# Editing a minibinder against a bacterial nuclear transport factor 2 family protein

The target is a bacterial nuclear transport factor 2 family protein.

Target sequence: MRVLLVALFFLTITDVSSAQAVSSGFQTEITAFNRRLEDATKRMNNADVMSLWADEGISLLPSTNPLVGKAAIAAFLDRVTAQLQNAKMEKFELQCSPAEGDGNWASEWCDEHQVVSLPGGKPPFDGRGGVPDLLCRWMS

Starting binder: SIKLDFDSTKPKIIRNPDGSISVFQYKKNGGKIVYELPDPDKNEVILRIYDKDGKIIYEKSFVLTF

Co-folded model of the target and the binder:
Amino acid sequence: MRVLLVALFFLTITDVSSAQAVSSGFQTEITAFNRRLEDATKRMNNADVMSLWADEGISLLPSTNPLVGKAAIAAFLDRVTAQLQNAKMEKFELQCSPAEGDGNWASEWCDEHQVVSLPGGKPPFDGRGGVPDLLCRWMS
Amino acid sequence: SIKLDFDSTKPKIIRNPDGSISVFQYKKNGGKIVYELPDPDKNEVILRIYDKDGKIIYEKSFVLTF
């Protein structure tokens, strides 16, 4: 199993349905969300990562059945963390396109870069990928 | 903080006869969000968001990579 921390990876194909750039205020909130995800993931803090997922969230991973619901995603994340015992996340960075959506939801695509130091004298893992996020604004 | 906000309907997974996988959930306003995996072995995903009238209001296609 590859060492993947919590990202859907996509390459974008042109969309014929019209979606607009989100408002600048919403983009600011999305950028702040991405920084929280970066920080929690870099610290390998599963509880903080899971606090960012919706209860009915869906995680799509390469060559893996879809993970549906927060409990399934948390169980996957716990398995990943168990495989990373004594490893250190040296870098986890997201560089994201401007989000598309409306006032209630946003879709973004992010370049991910992670560097993980491994125990036992192994070379560090240095991985890059693309990750989509579908975000819904909570409106209470 | 921002959270994903979907309808209370639990997401459903369908494995189609042609081997594709569909994952979808309904929004409270009558629309839906659909993730199609036309060939799961190729790691291809199509995201479609439908409004209450069944019109696609957003569509993106991706290849999952690691």

All structures and outcomes here are computed predictions, and none has been confirmed by experiment.

## Mutant 1

The binder's edits are leucine 4 to lysine and proline 11 to alanine. Loop residue Leu4 touches target Ala54, Leu134 and Cys136; Pro11, in strand 1, meets target Glu56, Ile58 and Val68.

The pair is predicted to stabilize the complex and is carried forward as the incumbent, the best design so far. Lys4 forms a salt bridge with target Asp133 and backbone hydrogen bonds with Leu52 and Ala54, while Ala11 makes little contact. New anchoring of the binder's N-terminus may explain the gain.

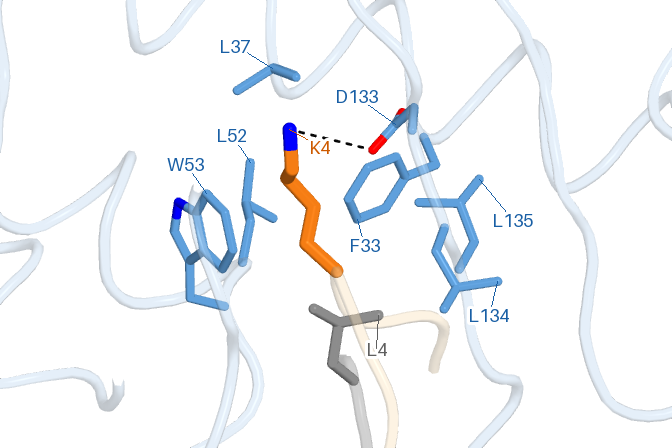
Leucine 4 (gray, superimposed) to lysine (orange), with target residues including Phe33, Trp53 and Asp133 in blue. Dashes in these pictures mark polar contacts in a single prediction; the discussion ignores those that don't recur across predictions.

## Mutant 2

This mutant changes lysine 4 to tyrosine, aspartate 5 to alanine, isoleucine 21 to tryptophan and phenylalanine 66 to arginine. The old residues contact target Asp133, Gly57, Pro66 and Pro62, respectively.

It ranks worse than the incumbent. Trp21 reaches target Asn65 and Pro66, but the other new residues only graze the surface, suggesting that loop anchoring suffers.

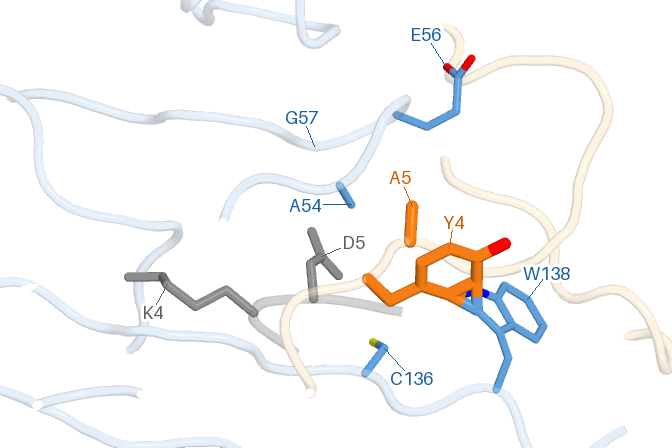
Lysine 4 to tyrosine and aspartate 5 to alanine, near target Ala54, Glu56 and Cys136.

## Mutant 3

Aspartate 5 to alanine accompanies isoleucine 49 to glutamate. Asp5 hydrogen-bonds to the target backbone at Ile58 and Leu134; Ile49, in strand 4, rests against target Trp105.

Computed binding goes down sharply, and the binder cannot be placed reliably. A charge against the tryptophan ring could be costly, though losing Asp5 may also matter.

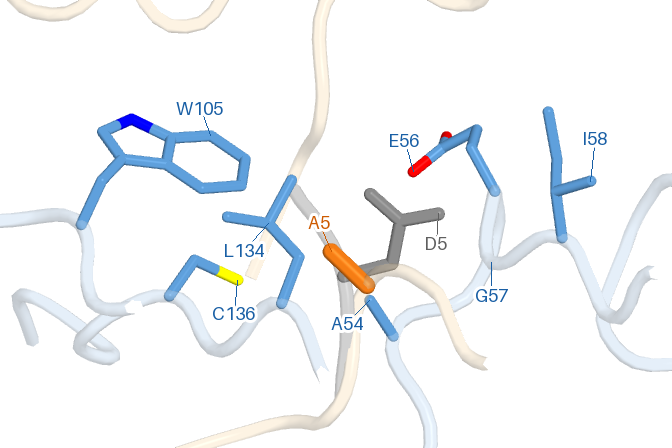
Aspartate 5 to alanine, near target Gly57, Ile58 and Leu134.

## Mutant 4

The edits are aspartate 7 to glutamate, tyrosine 35 to phenylalanine and tyrosine 58 to alanine. Asp7 touches target Trp138, and Tyr35 target Ile58 and Leu60. In strand 5, Tyr58 lies against target Trp105 and hydrogen-bonds to Glu100 and Ser107.

The mutant comes out far behind in the prediction, with no dependable binding geometry. Removing Tyr58's ring and hydroxyl is a plausible cause, but is not tested alone.

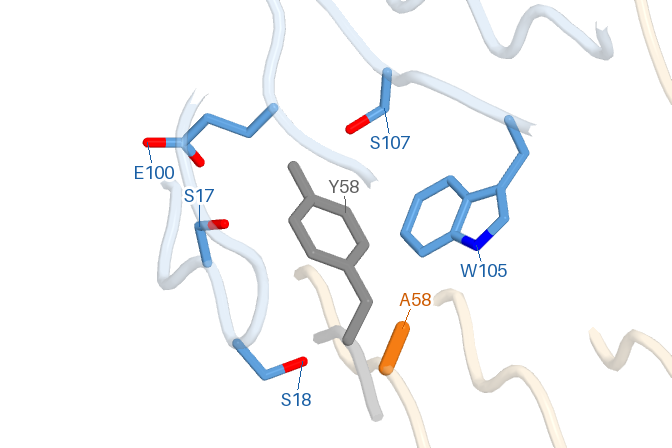
Tyrosine 58 to alanine, near target Glu100, Trp105 and Ser107.

## Mutant 5

This mutant combines isoleucine 2 to valine, lysine 3 to glutamate, isoleucine 21 to phenylalanine and isoleucine 57 to glutamine. Ile2 contacts target Phe26 and Ile30, and Lys3 hydrogen-bonds to target Ser51's backbone. Ile21 meets target Pro66, while Ile57 skims target Trp105.

Together they are expected to reduce affinity. The binder's placement is too uncertain for contacts to explain why.

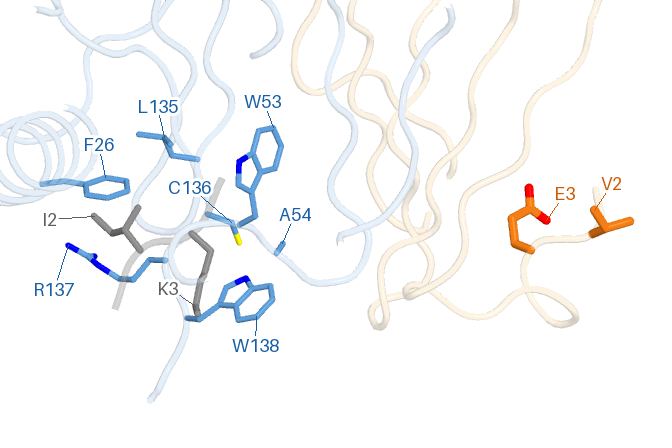
Lysine 3 to glutamate and isoleucine 2 to valine, overlaid on the incumbent's pose near target Phe26, Trp53 and Trp138.

## Mutant 6

Serine 1 to methionine joins lysine 4 to aspartate. Ser1 shares a backbone hydrogen bond with target Trp138, and Lys4 pairs with target Asp133.

These edits are predicted to destabilize the complex. Met1 touches target Trp53 and Asp4 target Trp138, while binder Ile2 leaves target Phe26, Glu29 and Ile30. Reversing the salt bridge's positive charge probably unsettles this arrangement of the N-terminus.

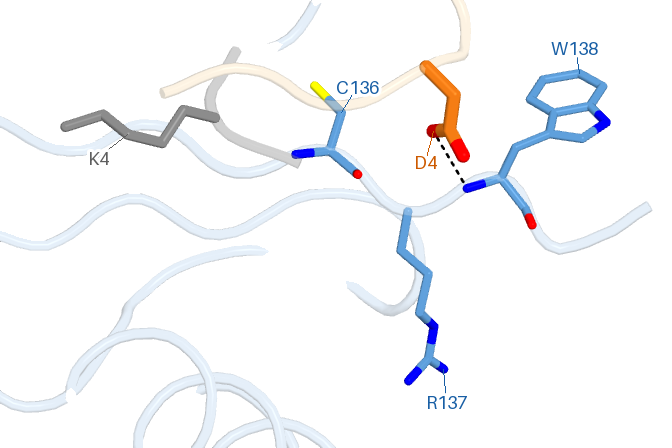
Lysine 4 to aspartate, near target Cys136, Arg137 and Trp138.

## Mutant 7

The edits are isoleucine 2 to valine, threonine 9 to arginine, tyrosine 35 to valine and asparagine 43 to serine. Ile2 meets target Phe26, Thr9 grazes target Glu56, and Tyr35 covers target Ile58 and Leu60. Asn43 hydrogen-bonds to target Ser63's backbone.

The mutant ranks worse and yields no trustworthy pose. Shorter side chains might leave gaps, but no single edit can be blamed.

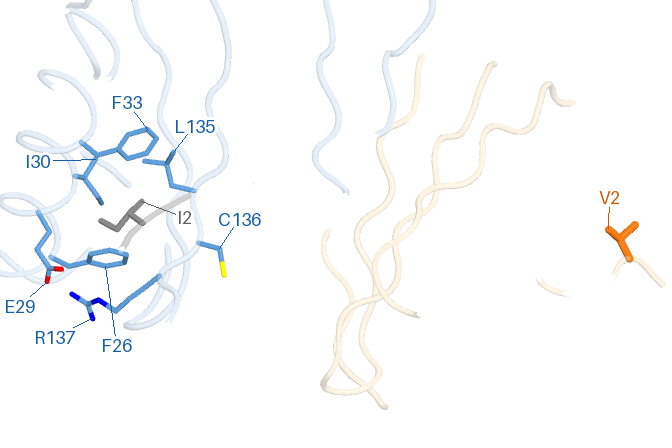
Isoleucine 2 to valine, overlaid on the incumbent's pose near target Phe26, Ile30 and Phe33.

## Mutant 8

Strand 5 receives tyrosine 58 to glutamate and leucine 64 to tyrosine. Tyr58 engages target Glu100, Trp105 and Ser107; Leu64 nestles among target Leu60, Leu61, Pro62 and Pro132.

A large drop in computed binding follows, leaving the pose unresolved. Glu58 may repel target Glu100, and Tyr64 may be too bulky or polar for its site.

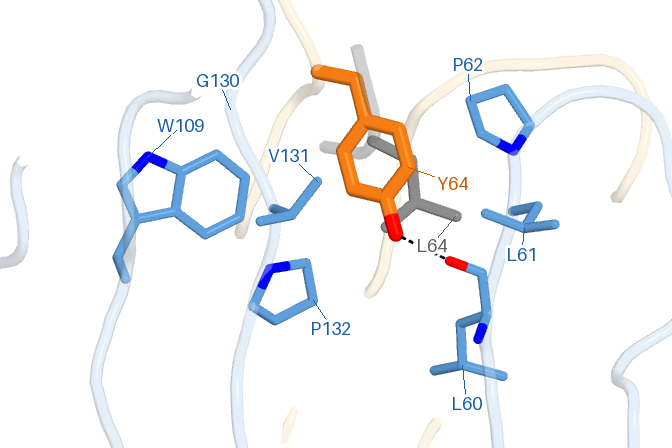
Leucine 64 to tyrosine, among target Leu60, Leu61, Pro62 and Pro132.

## Mutant 9

The N-terminal loop takes isoleucine 2 to lysine and serine 8 to leucine. Ile2 occupies a largely hydrophobic target patch including Phe26, Ile30 and Phe33; Ser8 hardly reaches target Glu56.

The mutant comes out ahead in the prediction and becomes the incumbent. The binder shifts, its Ser1 and Lys3 lose hydrogen bonds, and Lys2 and Leu8 only brush target Asn104 and Glu56, respectively. These contacts do not explain the gain.

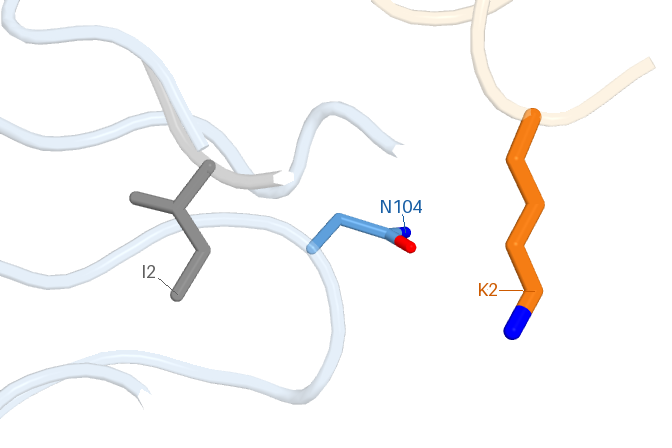
Isoleucine 2 to lysine, near target Asn104.

## Mutant 10

The edits are leucine 8 to proline, glutamine 25 to phenylalanine and phenylalanine 66 to tryptophan. Leu8 skims target Glu56, whose backbone hydrogen-bonds to Gln25 in binder strand 2. Phe66 touches target Pro62.

This combination ranks far worse. Trp66 adds target Leu61, but the binder moves and its Tyr35 loses target Ile58. Phe25 cannot make glutamine's hydrogen bond, and proline restricts the backbone; either could contribute.

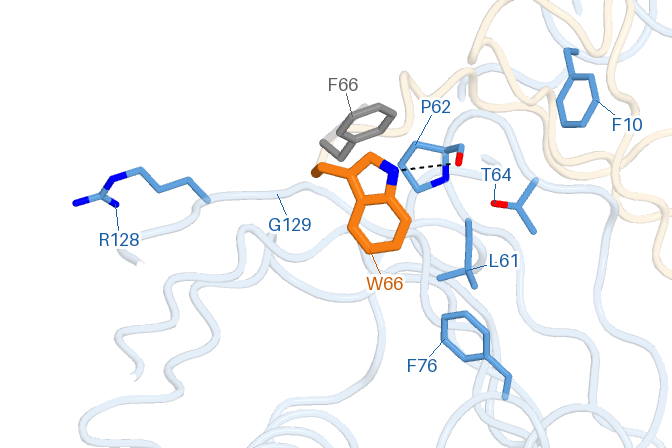
Phenylalanine 66 to tryptophan, near target Leu61 and Pro62.

## Mutant 11

Lysine 4 to aspartate is paired with isoleucine 13 to glutamate. Lys4 now lacks a consistent partner, while Ile13, in strand 1, touches target Val68.

Computed binding is essentially unchanged, and the incumbent stays. Glu13 only grazes target Pro66 and Val68. Asp4 is probably tolerated because, unlike in mutant 6, there is no salt bridge to lose.

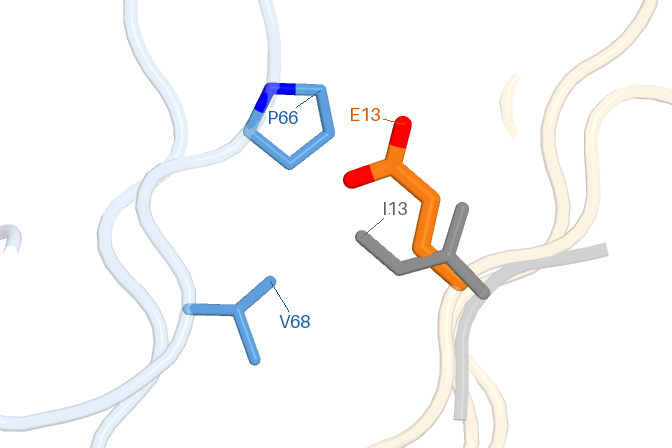
Isoleucine 13 to glutamate, near target Pro66 and Val68.

## Mutant 12

Here the edits are leucine 8 to valine and leucine 64 to phenylalanine. Leu8 brushes target Glu56; Leu64 contacts target Leu60, Leu61, Pro62 and Pro132.

The mutant ranks about level and is set aside. Val8 sits more firmly on target Glu56, perhaps offsetting Phe64, which retains only target Pro62.

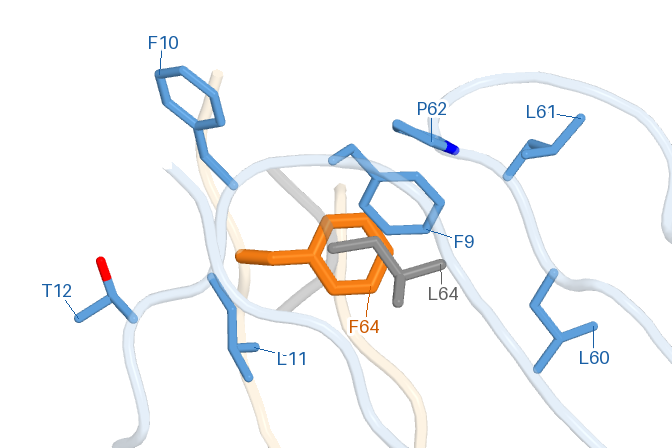
Leucine 64 to phenylalanine, near target Phe10, Leu60 and Pro62.

## Mutant 13

This mutant changes phenylalanine 6 to tryptophan, asparagine 43 to threonine, valine 45 to leucine and phenylalanine 62 to leucine. The old residues contact target Trp105, Pro62, Leu60 and Pro132, respectively.

Expected affinity holds about steady, so the incumbent remains. In a shifted pose, Trp6 keeps its partners, Thr43 lacks asparagine's hydrogen bond, Leu45 loosens and Leu62 meets target Trp109. Gains elsewhere, including a backbone hydrogen bond between binder Pro40 and target Ser63, may compensate.

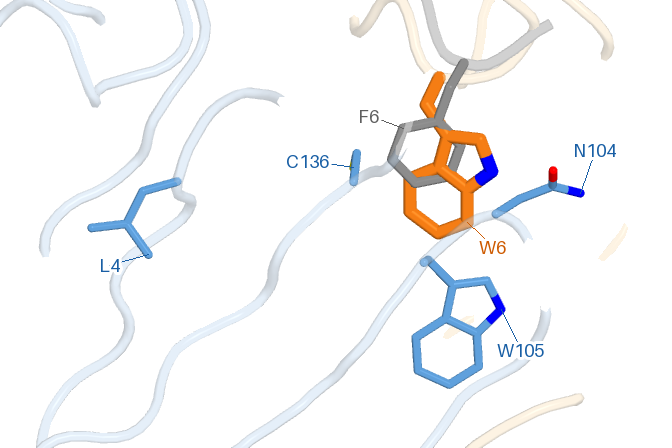
Phenylalanine 6 to tryptophan, near target Trp105 and Cys136.

## Mutant 14

The edits are lysine 4 to aspartate, threonine 9 to tyrosine and isoleucine 13 to glutamate. Lys4 has no regular partner, Thr9 skims target Glu56, and Ile13 touches target Val68.

Computed binding goes up, and all three are kept. Glu13 meets target Pro66, while binder Ala11 and Gln25 gain hydrogen bonds to target Glu56 and Leu4, respectively. Only Tyr9 distinguishes this design from mutant 11, so it earns the credit in this background. Since it scarcely touches the target, it may act indirectly, perhaps by steadying strand 1.

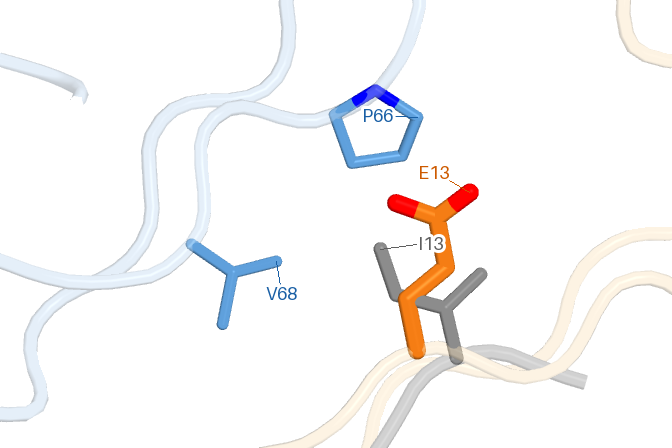
Isoleucine 13 to glutamate, beside target Pro66 and Val68.

## Mutant 15

Aspartate 4 to isoleucine comes with glutamate 13 to isoleucine. Asp4 makes no lasting contact, and Glu13 rests on target Pro66.

The pair is predicted to destabilize the complex greatly. Ile4 finds target Leu135 and Ile13 spans target Pro66 and Val68, but the binder shifts, losing contacts with target Leu4, Leu5 and Leu11. Earlier incumbents tolerate Ile13, so Ile4 may be drawing the binder into a poorer position.

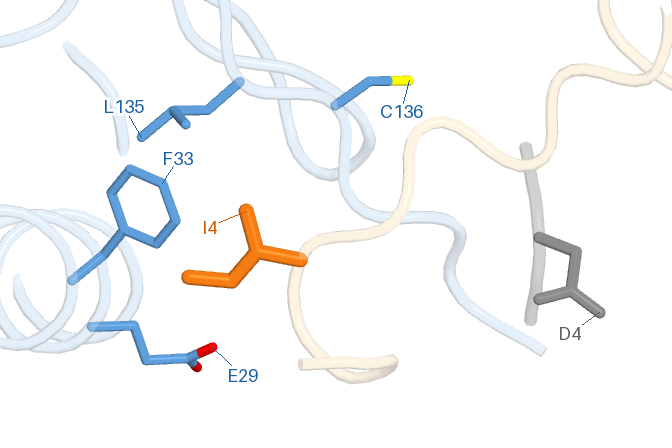
Aspartate 4 to isoleucine, near target Phe33 and Leu135.

## Mutant 16

The edits are alanine 11 to valine, isoleucine 14 to glutamate, lysine 27 to leucine and leucine 47 to asparagine. Ala11 contacts target Glu56 and Leu47 grazes target Leu134; Ile14 and Lys27 have no consistent target partners.

The set is expected to enhance affinity and is retained. Val11 now reaches target Val68, as do binder Glu13 and Val23. Asn47 makes only faint contact, and Glu14 and Leu27 none that persists. Valine suits strands and may improve packing here, although its contribution is not isolated.

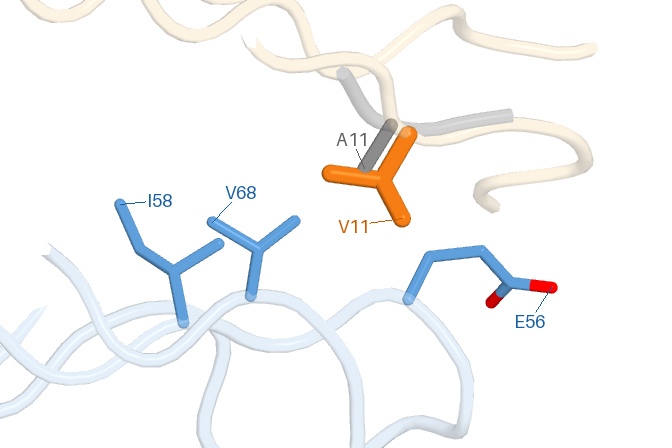
Alanine 11 to valine, near target Glu56, Ile58 and Val68.

## What the target asks of a binder

Mutant 16, which also builds on mutants 1, 9 and 14, is the best design overall. It ranks far better than the start, with a confidently predicted interface.

Final binder: SKKDDFDLYKVKEERNPDGSISVFQYLKNGGKIVYELPDPDKNEVINRIYDKDGKIIYEKSFVLTF

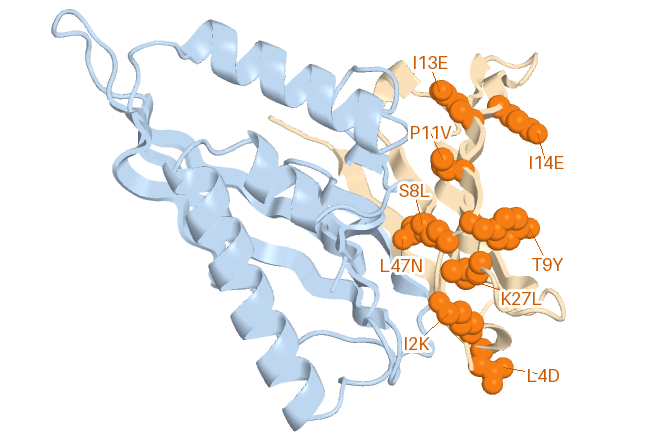
The final complex, with the target pale blue, the binder pale orange and side chains that differ from the start as orange spheres.

The predictions favor a largely hydrophobic face across the binder's strands. Aliphatic Val11, Ile21 and Val23 cover target Ile58, Pro66 and Val68, while binder Val45 and Leu64 meet target Leu60. Binder Ile33 and Tyr35 extend this face to target Leu134 and Leu5. Target Trp105 is met by aliphatic Ile49 and aromatic Phe6 and Tyr58 of the binder.

Polar side chains appear to position that face. Binder Gln25 hydrogen-bonds to the target backbone at Leu4 and Glu56, Asn43 to target Ser63, and Tyr58 to target Ser107. Binder Asp7 and Lys60 form salt bridges with target Arg2 and Glu100, respectively.

Because edits come in groups, individual preferences remain tentative. The predictions favor tyrosine at binder position 9 and accept charges at 2, 4 and 13 in the final pose. They disfavor combinations that replace binder Asp5, Gln25, Tyr35 or Tyr58, or that place glutamate at 49, tyrosine at 64 or isoleucine at 4.